Client: The target is a polymerase nucleotidyl transferase domain-containing protein from unclassified Planctomycetota, possibly just one domain of it: MRELHAWAAELRKRRPEVQKVGLFGSYATDTYGPRSDADLLIILRASDKPFRDRIPEFLPAGLSVPCDVFPYTTDEIESLQRDGSPWIKHILKEVLWL

The starting nanobody, numbered straight along its chain, is: QVQLVETGGGLVQPGGSLRLSCTASGFTSDYPAMTWYRQAPGKQRELVAVIRIISGRTNYTDSVRGRFTISRDNTKNMVYLQMNSLKPEDTAVYYCNVEPNTSWGQGTQVTVSS

This is the structural model for those sequences.
């Protein structure tokens, strides 16, 4: 947890388009096990790239746990919420903001 | 455009098994997750299972944990849902998706009835 908070703080400093960073999945729900991954929701103010091209820019390096990253723009989150996306509902139900 | 084709649905008795298949095309395999959802008549579409593409980790909604298994063919853009110990409550149209895609396929009907 402390490691992820430090990483998120550094990311927000380094990348001004990053609005918020959240943790979800097994780490967020205390279902953590020895092979658990950290699922990272990254909210961007905007992006000129398709979703898949954002992922390499935000993958953490040197952390003690494997991470998956989900870098959405605010517009994408709002649109998915408006459309009733079960995926976004799932994430937001569990998310812990870092 | 992402195209999603769900197959493998059918009529089964309680306690039976089915294996659903999903072919996803018109995207790259760089999307972070593939998902299965279901929608019963008069209900909202709900998340059933998730597989993370890079890590391979899976999560399930509580009502199917231990009975359903999501898996992926690494050599194809296919995801599967193995459904065991089926109950009438599992009756629904099942949909797959790749996140964050917002369009849907036609789905495949699963009916569990004696």
């Amino acid at each position: 947890m402390r490691e992820l908070h430090a990483w998120a703080a550094e990311l927000r400093k380094r990348r001004p388009e990053v609005q918020k960073v959240g943790l979800f999945g097994s780490y967020a729900t205390d279902t953590y096990g020895p092979r658990s991954d950290a699922d990272l929701l990254i909210i961007l103010r905007a992006s000129d790239k398709p979703f898949r091209d954002r992922i390499p820019e935000f993958l953490p390096a040197g952390l003690s746990v494997p991470c998956d990253v989900f870098p959405y723009t605010t517009d994408e989150i709002e649109s998915l919420q408006r459309d009733g996306s079960p995926w976004i509902k799932h994430i937001l139900k569990e998310v812990l903001w870092l | 455009q992402v195209q999603l084709v769900e197959t493998g649905g059918g009529l089964v008795q309680p306690g039976g098994s089915l294996r659903l298949s999903c072919t996803a095309s018109g995207f790259t395999s760089d999307y972070p997750a593939m998902t299965w959802y279901r929608q019963a008549p008069g209900k909202q579409r709900e998340l059933v299972a998730v597989i993370r593409i890079i890590s391979g980790r899976t999560n399930y909604t509580d009502s199917v944990r231990g009975r359903f298994t999501i898996s992926r063919d690494n050599t194809k853009n296919m995801v599967y849902l193995q459904m065991n110990s089926l109950k009438p409550e599992d009756t629904a149209v099942y949909y797959c998706n790749v996140e964050p895609n917002t369009s849907w396929g036609q789905g495949t009907q699963v009916t569990v009835s004696s």

Consultant: Every structure and binding outcome here is a computer prediction, not a measurement.

Client: D30S/I54A/N101D changes one residue in each binding loop, or CDR. The starting design, our parent for now, has no reliable pose, so the old residues have no assignable partners. Would you keep this variant or drop it?

Consultant: Drop it; predicted binding suffers. It has no reliable pose either, so contacts can't say why.

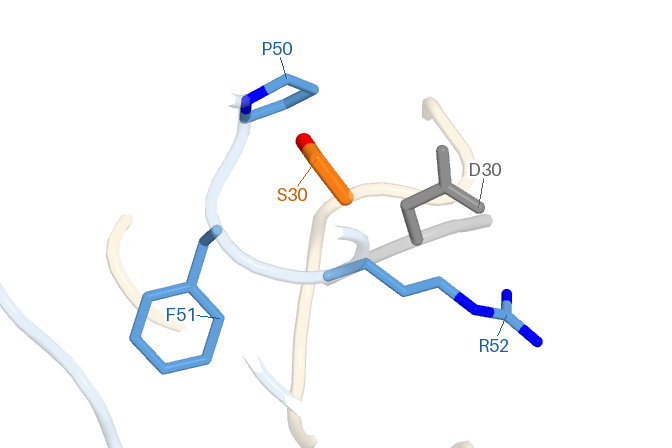
D30S near target Phe51 and Arg52, with the old binder overlaid on the new pose; old side chains are gray, new ones orange and target residues blue. Dashes in these pictures mark polar contacts in a single prediction; the text follows the consensus of the predictions, so the two can differ.

Client: V50N/R57K/P100F alters the binder's CDR2 and CDR3, again with no known partners. What happens to binding?

Consultant: It likely goes down. Trading a hydrophobe for an amide and proline for an aromatic ring, with Lys replacing Arg, yields no dependable pose.

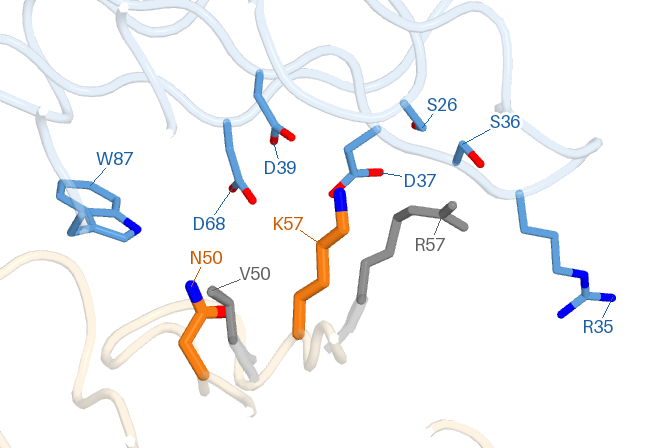
R57K and V50N with target Asp37, Asp39, Asp68 and Trp87.

Client: Does A33F/R52F/S55T, in CDR1 and CDR2, reduce the binder's affinity?

Consultant: Yes, it's predicted to. It adds aromatic bulk and removes a positive charge, but the placement remains too uncertain to blame either.

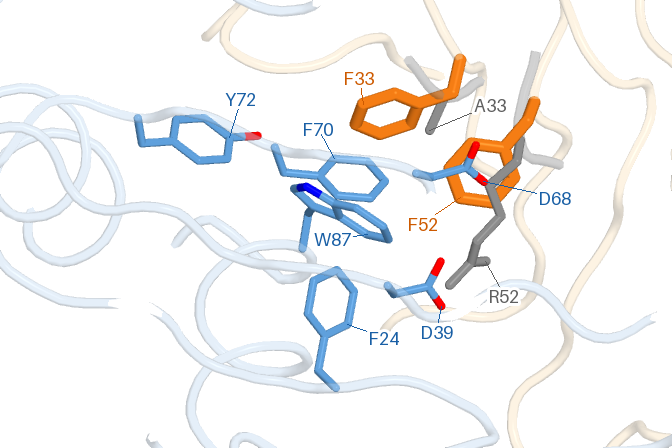
R52F and A33F with target Asp39, Asp68, Phe70 and Trp87.

Client: Is I54T/S55N/T102S, in CDR2 and CDR3, likely to hurt the interaction?

Consultant: Yes, it likely does. These more polar side chains find no identifiable partners.

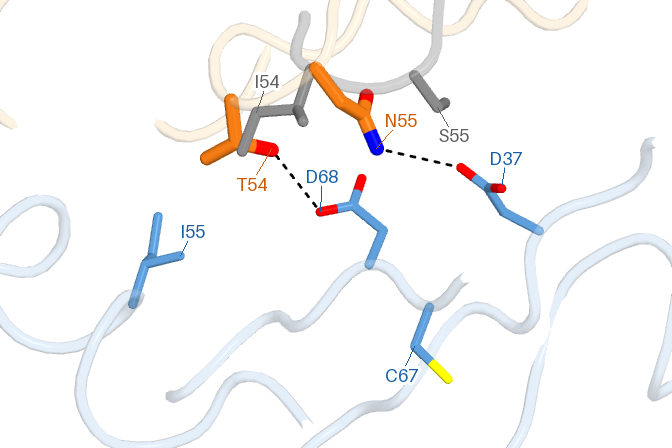
I54T and S55N with target Asp37, Ile55 and Asp68.

Client: A33Y/R52F/P100K puts rings into CDR1 and CDR2 and a positive charge into CDR3. Keep or drop?

Consultant: Drop it; modelled binding suffers and the pose stays unresolved. Both variants with rings at binder positions 33 and 52 fare worse, though neither isolates a swap.

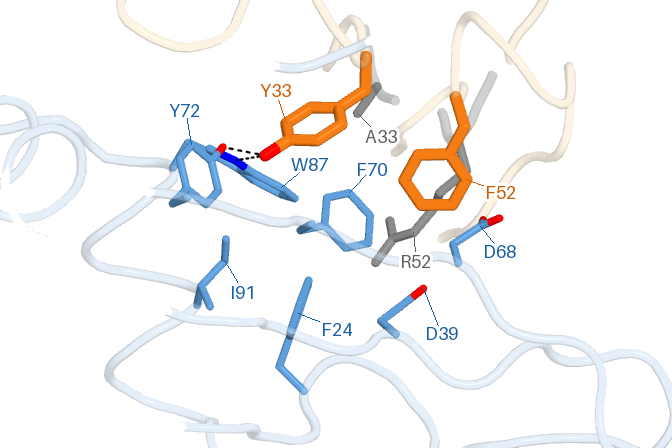
R52F and A33Y with target Asp39, Asp68, Phe70 and Trp87.

Client: What happens to binding with T28A/D30G/P100G, which trims side chains in CDR1 and CDR3?

Consultant: It likely falls. Glycines can loosen loops, but without a credible pose that explanation is a guess.

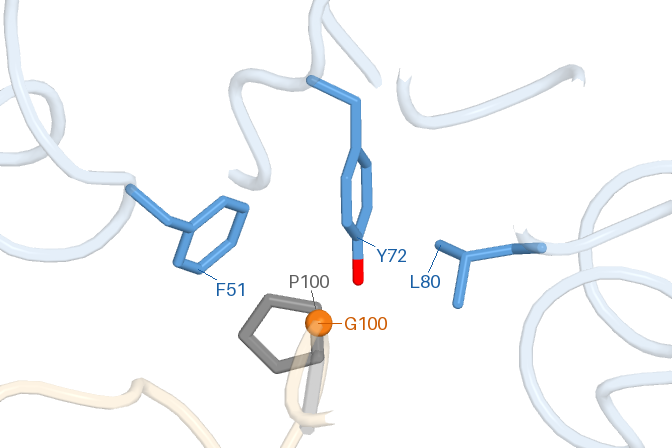
P100G with target Phe51, Tyr72 and Leu80.

Client: Does A33M/S55F/R57K, in CDR1 and CDR2, reduce affinity?

Consultant: Yes, in the prediction. The larger hydrophobic side chains bring no settled contacts.

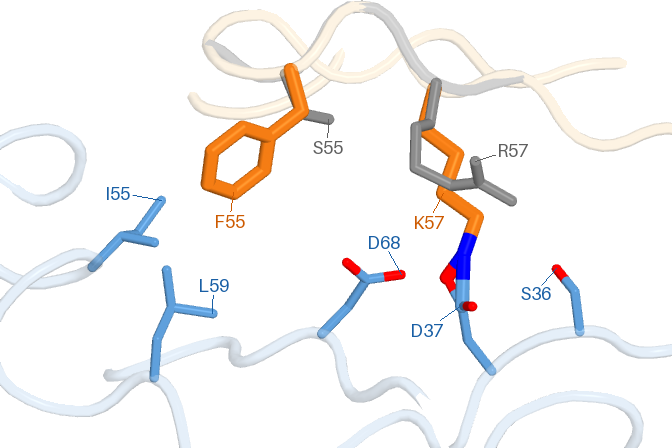
R57K and S55F near target Asp37, Ile55 and Asp68, with the old binder overlaid on the new pose.

Client: Would D30S/M34L/R52M, which removes opposite charges from CDR1 and CDR2, hurt the interaction?

Consultant: No, it probably stays about the same. The pose is still uncertain, and the parent stays.

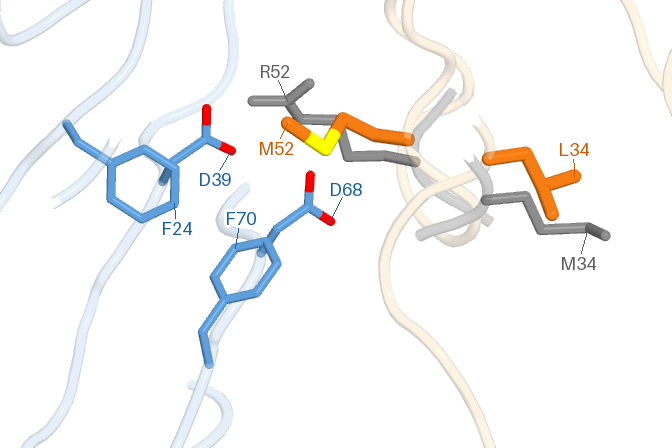
R52M and M34L with target Asp39, Asp68 and Phe70.

Client: V50L lengthens one hydrophobic side chain in CDR2. Would you keep it?

Consultant: Drop it; predicted binding suffers. This lone swap suggests Val suits binder position 50 better, though no trustworthy pose shows why.

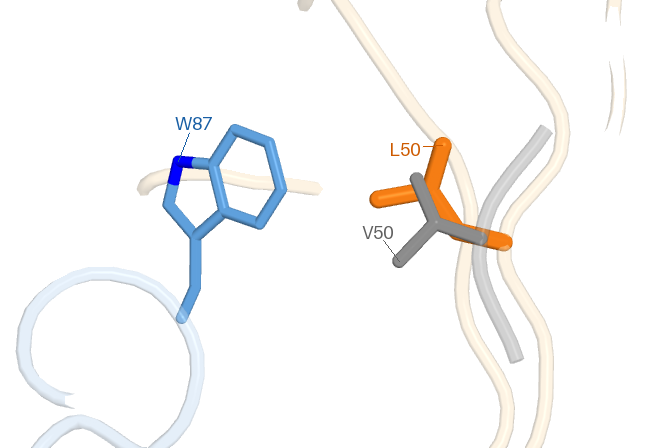
V50L with target Trp87.

Client: What happens to binding when R52Q/S55N/R57M removes both CDR2 arginines?

Consultant: It likely drops. Losing positive charge might matter, but there are no dependable contacts to check.

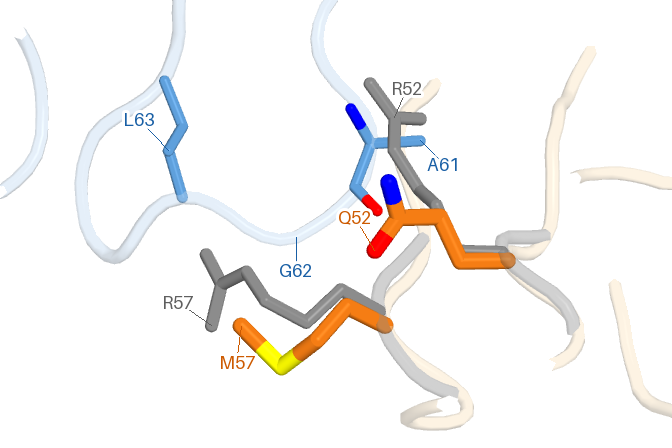
R57M and R52Q near target Ala61, Gly62 and Leu63, with the old binder overlaid on the new pose.

Client: Does D30S/S55Q/E99W, which spans all three loops, reduce affinity?

Consultant: Yes, it's expected to. With two acids gone and a large ring added, the binder still has no clear placement.

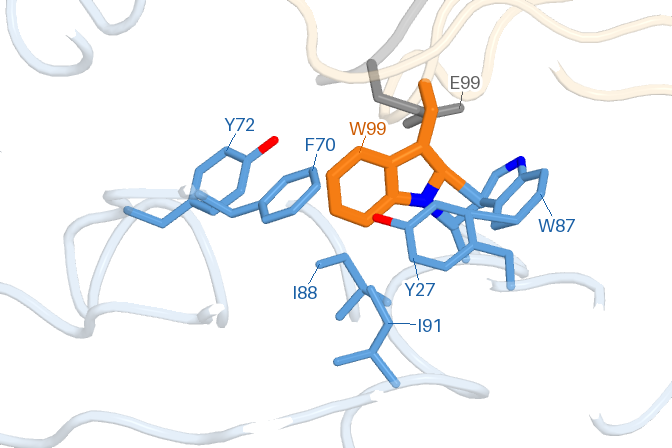
E99W with target Phe70, Tyr72 and Trp87.

Client: R52K exchanges one positive residue for another in CDR2, where the binder's Arg52 has no assignable partner. Is it likely to hurt?

Consultant: No, it should actually help a great deal, and this becomes the parent. A defined pose appears, with binder Lys52 forming salt bridges to target Asp39 and Asp68 and packing against Asp68 and Phe70. Arg is positive too, so I infer that Lys's compact tip fits these acids better than Arg's broad one. The uncharged Phe, Met and Gln couldn't make such bridges.

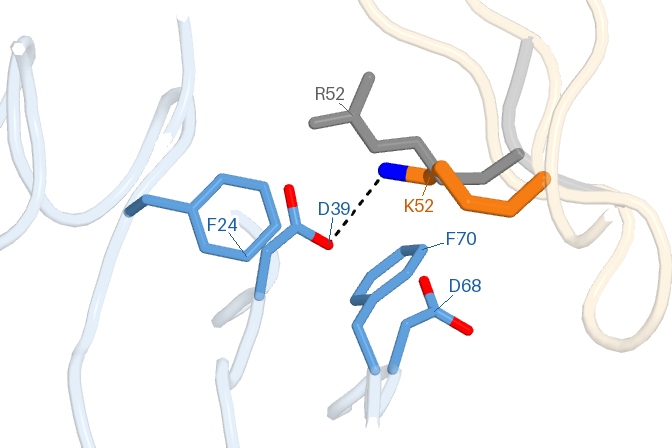
R52K with target Asp39, Asp68 and Phe70.

Client: Next is P32Y/N101S/T102V. In the binder, CDR1's Pro32 rests on target Phe51 and Phe70, Asn101 has no lasting contact, and Thr102 lies against target Asp83 and Ser85. Keep or drop?

Consultant: Drop it; predicted binding suffers. Tyr32 retains both phenylalanines and adds packing and a hydrogen bond with target Tyr72. Ser101 stays unengaged, and Val102 keeps Thr's partners. Binder Ser29 also gains a hydrogen bond to target Arg52, and Lys52 a salt bridge to target Asp37. These contacts don't explain the decline.

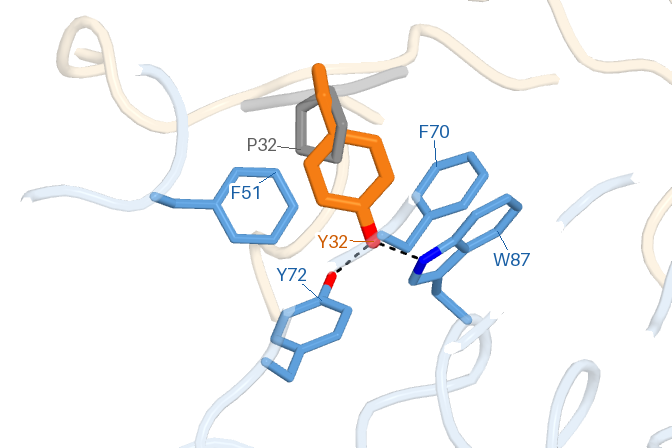
P32Y with target Phe51, Phe70, Tyr72 and Trp87.

Client: Consider S29D/S55D/R57K. Binder Ser29 grazes target Arg52, and Ser55 hydrogen-bonds to target Asp68. Binder Arg57 forms salt bridges with target Asp37 and Asp68, packs against Asp37 and Pro66, and hydrogen-bonds to the Cys67 backbone. What happens to binding?

Consultant: It likely falls sharply, and the pose dissolves. Asp55 may repel target Asp68, and Lys57 may be unable to span Arg's several partners, but the swaps can't be separated.

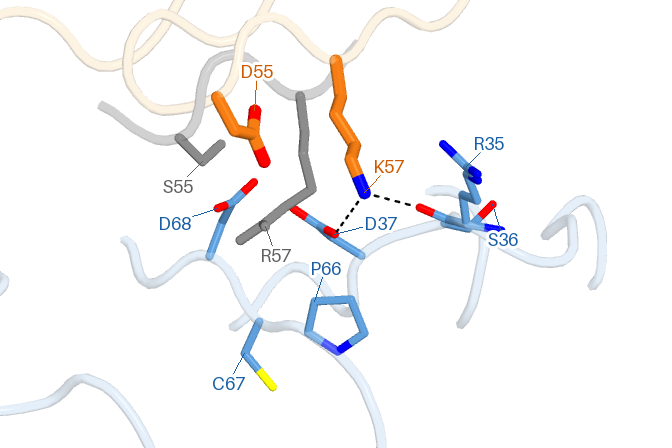
R57K and S55D with target Asp37, Pro66, Cys67 and Asp68.

Client: In P32Y/P100T/N101E, the binder gives up Pro32 on target Phe51 and Phe70, Pro100 on target Leu80, and the unengaged Asn101. Does that reduce affinity?

Consultant: Yes, it's predicted to. Tyr32 now lies against target Phe51, Arg52 and Ile55, hydrogen-bonding to that arginine's backbone. Thr100 only brushes target Leu80, and Glu101 only brushes Pro86. Binder Lys52 gains a salt bridge to target Asp37, and binder Glu99 a backbone hydrogen bond to target Ser85. Those gains leave the cause unclear.

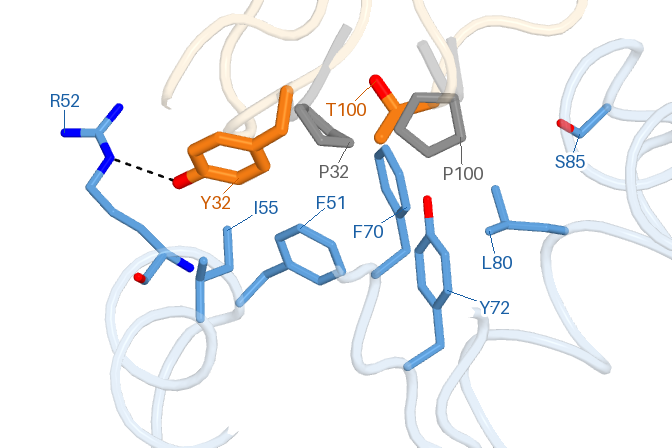
P32Y and P100T with target Phe51, Arg52, Ile55 and Leu80.

Client: S29F/P100A/T102N replaces binder residues that skim target Arg52, sit on Leu80, and meet Asp83 and Ser85, respectively. Is it likely to hurt?

Consultant: Yes, it likely does, and no reliable pose remains. Polar Asn102 may pack less well than Thr, though either other swap could contribute.

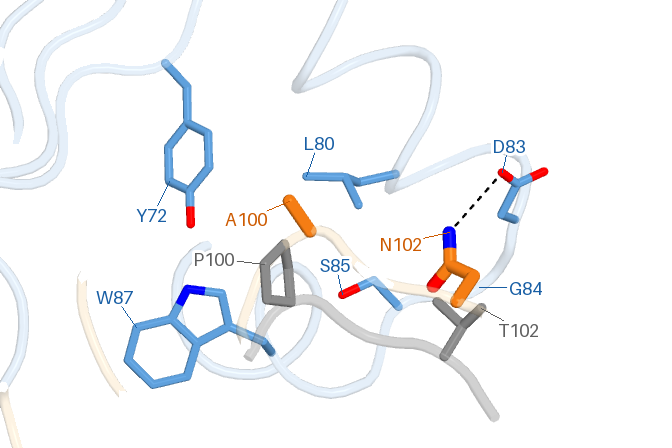
T102N and P100A with target Leu80, Asp83 and Ser85.

Client: With P32Y/A33V/T102V, binder Pro32 and Thr102 start with the same partners as before, and Ala33 touches target Trp87. Keep or drop?

Consultant: Keep it; predicted binding improves, making this the parent. Val33 reaches target Phe70 as well as Trp87. Tyr32 packs against target Phe51, Ile55 and Phe70 and hydrogen-bonds to Asp68. Val102 holds target Asp83 and Ser85, and Lys52 adds a salt bridge to Asp37.

The same Tyr32 and Val102 fared worse alongside N101S, so Val33 may help by filling space between the target's rings. Restoring binder Asn101 could matter too.

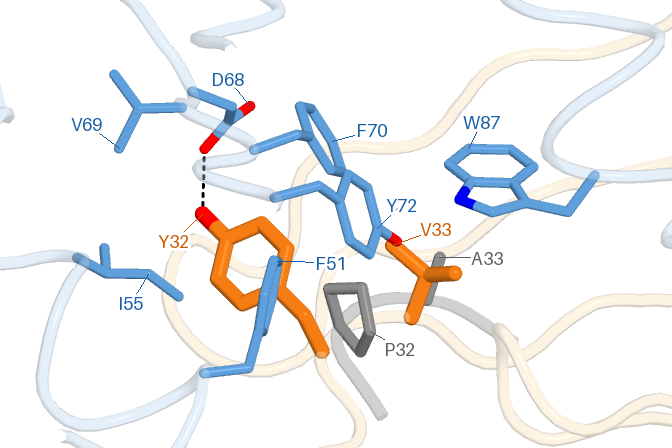
P32Y and A33V with target Phe51, Asp68, Phe70 and Trp87.

Client: V102S changes the CDR3 valine lying against target Asp83 and Ser85. What happens to binding?

Consultant: It likely goes down. Ser102 still touches target Asp83 and hydrogen-bonds to its backbone, but loses Ser85. Packing from a branched side chain seems worth more here than that bond.

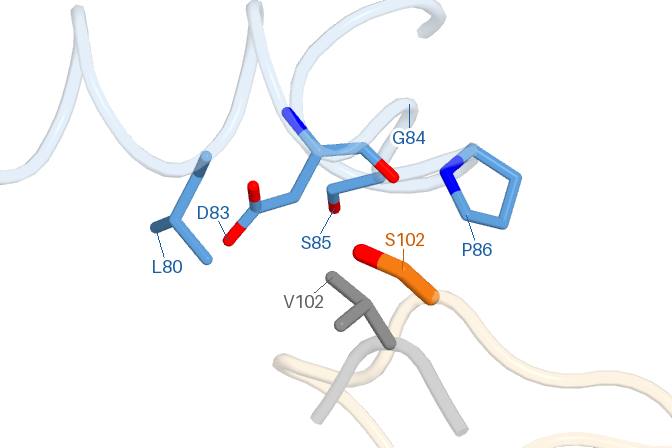
V102S with target Asp83, Gly84 and Ser85.

Client: In S29W/E99D/P100R, binder Ser29 starts out grazing target Arg52, Glu99 lies on target Trp87, and Pro100 on target Leu80. Does it reduce affinity?

Consultant: No, it's predicted to raise it, so these swaps stay. Asp99 keeps target Trp87, and its backbone hydrogen-bonds to Ser85. Trp29 has no lasting contact, and Arg100 only skims target Leu80. Binder Thr35 now meets target Trp87 and Val102 meets Gly84, while Tyr32 loses Ile55 and Lys52 loses its Asp37 bridge. CDR3 may sit more snugly, but no single swap can be credited.

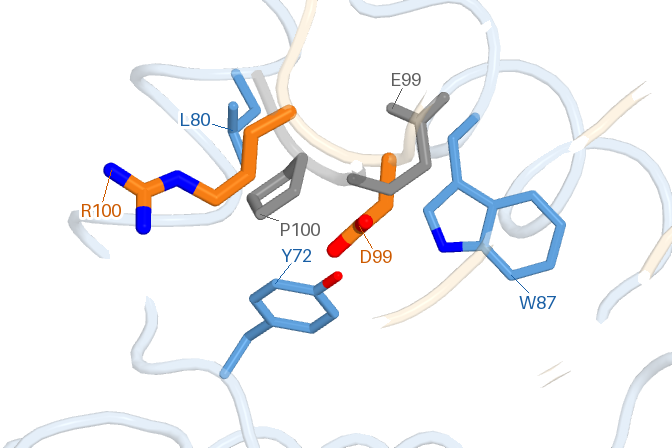
E99D and P100R with target Tyr72, Leu80 and Trp87.

Client: Which design comes out best overall?

Consultant: That one, carrying S29W/P32Y/A33V/R52K/E99D/P100R/T102V. Its predicted binding is far better than the start's, with moderate confidence in the interface. Its sequence is: QVQLVETGGGLVQPGGSLRLSCTASGFTWDYYVMTWYRQAPGKQRELVAVIKIISGRTNYTDSVRGRFTISRDNTKNMVYLQMNSLKPEDTAVYYCNVDRNVSWGQGTQVTVSS

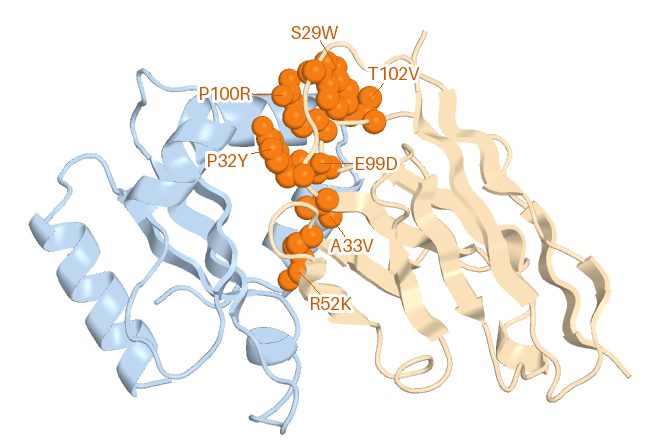
The whole final complex, with the target pale blue, the binder pale orange and side chains that differ from the start as orange spheres.

Client: What does this target want from a binder?

Consultant: The predictions favor positive CDR2 side chains facing its acidic patch. Binder Lys52, the best-supported choice, pairs with target Asp39 and Asp68. Binder Arg57 pairs with Asp37 and Asp68, while small, neutral Ser55 hydrogen-bonds to Asp68.

They also favor compact side chains around target Trp87: binder Val33, Thr35, Val50 and Asp99. Binder Tyr32 covers target Phe51 and Arg52, though its partners vary between variants, and branched Val102 covers target Asp83 through Ser85. From the framework, Tyr37 and Trp104 rest on target Pro86, and Leu47 on His90.

On the binder, single swaps argue against Arg52, Leu50 and Ser102. More tentatively, since the evidence comes from combined swaps, the predictions favor avoiding an acid at 55, Lys at 57 and bulky residues at 33.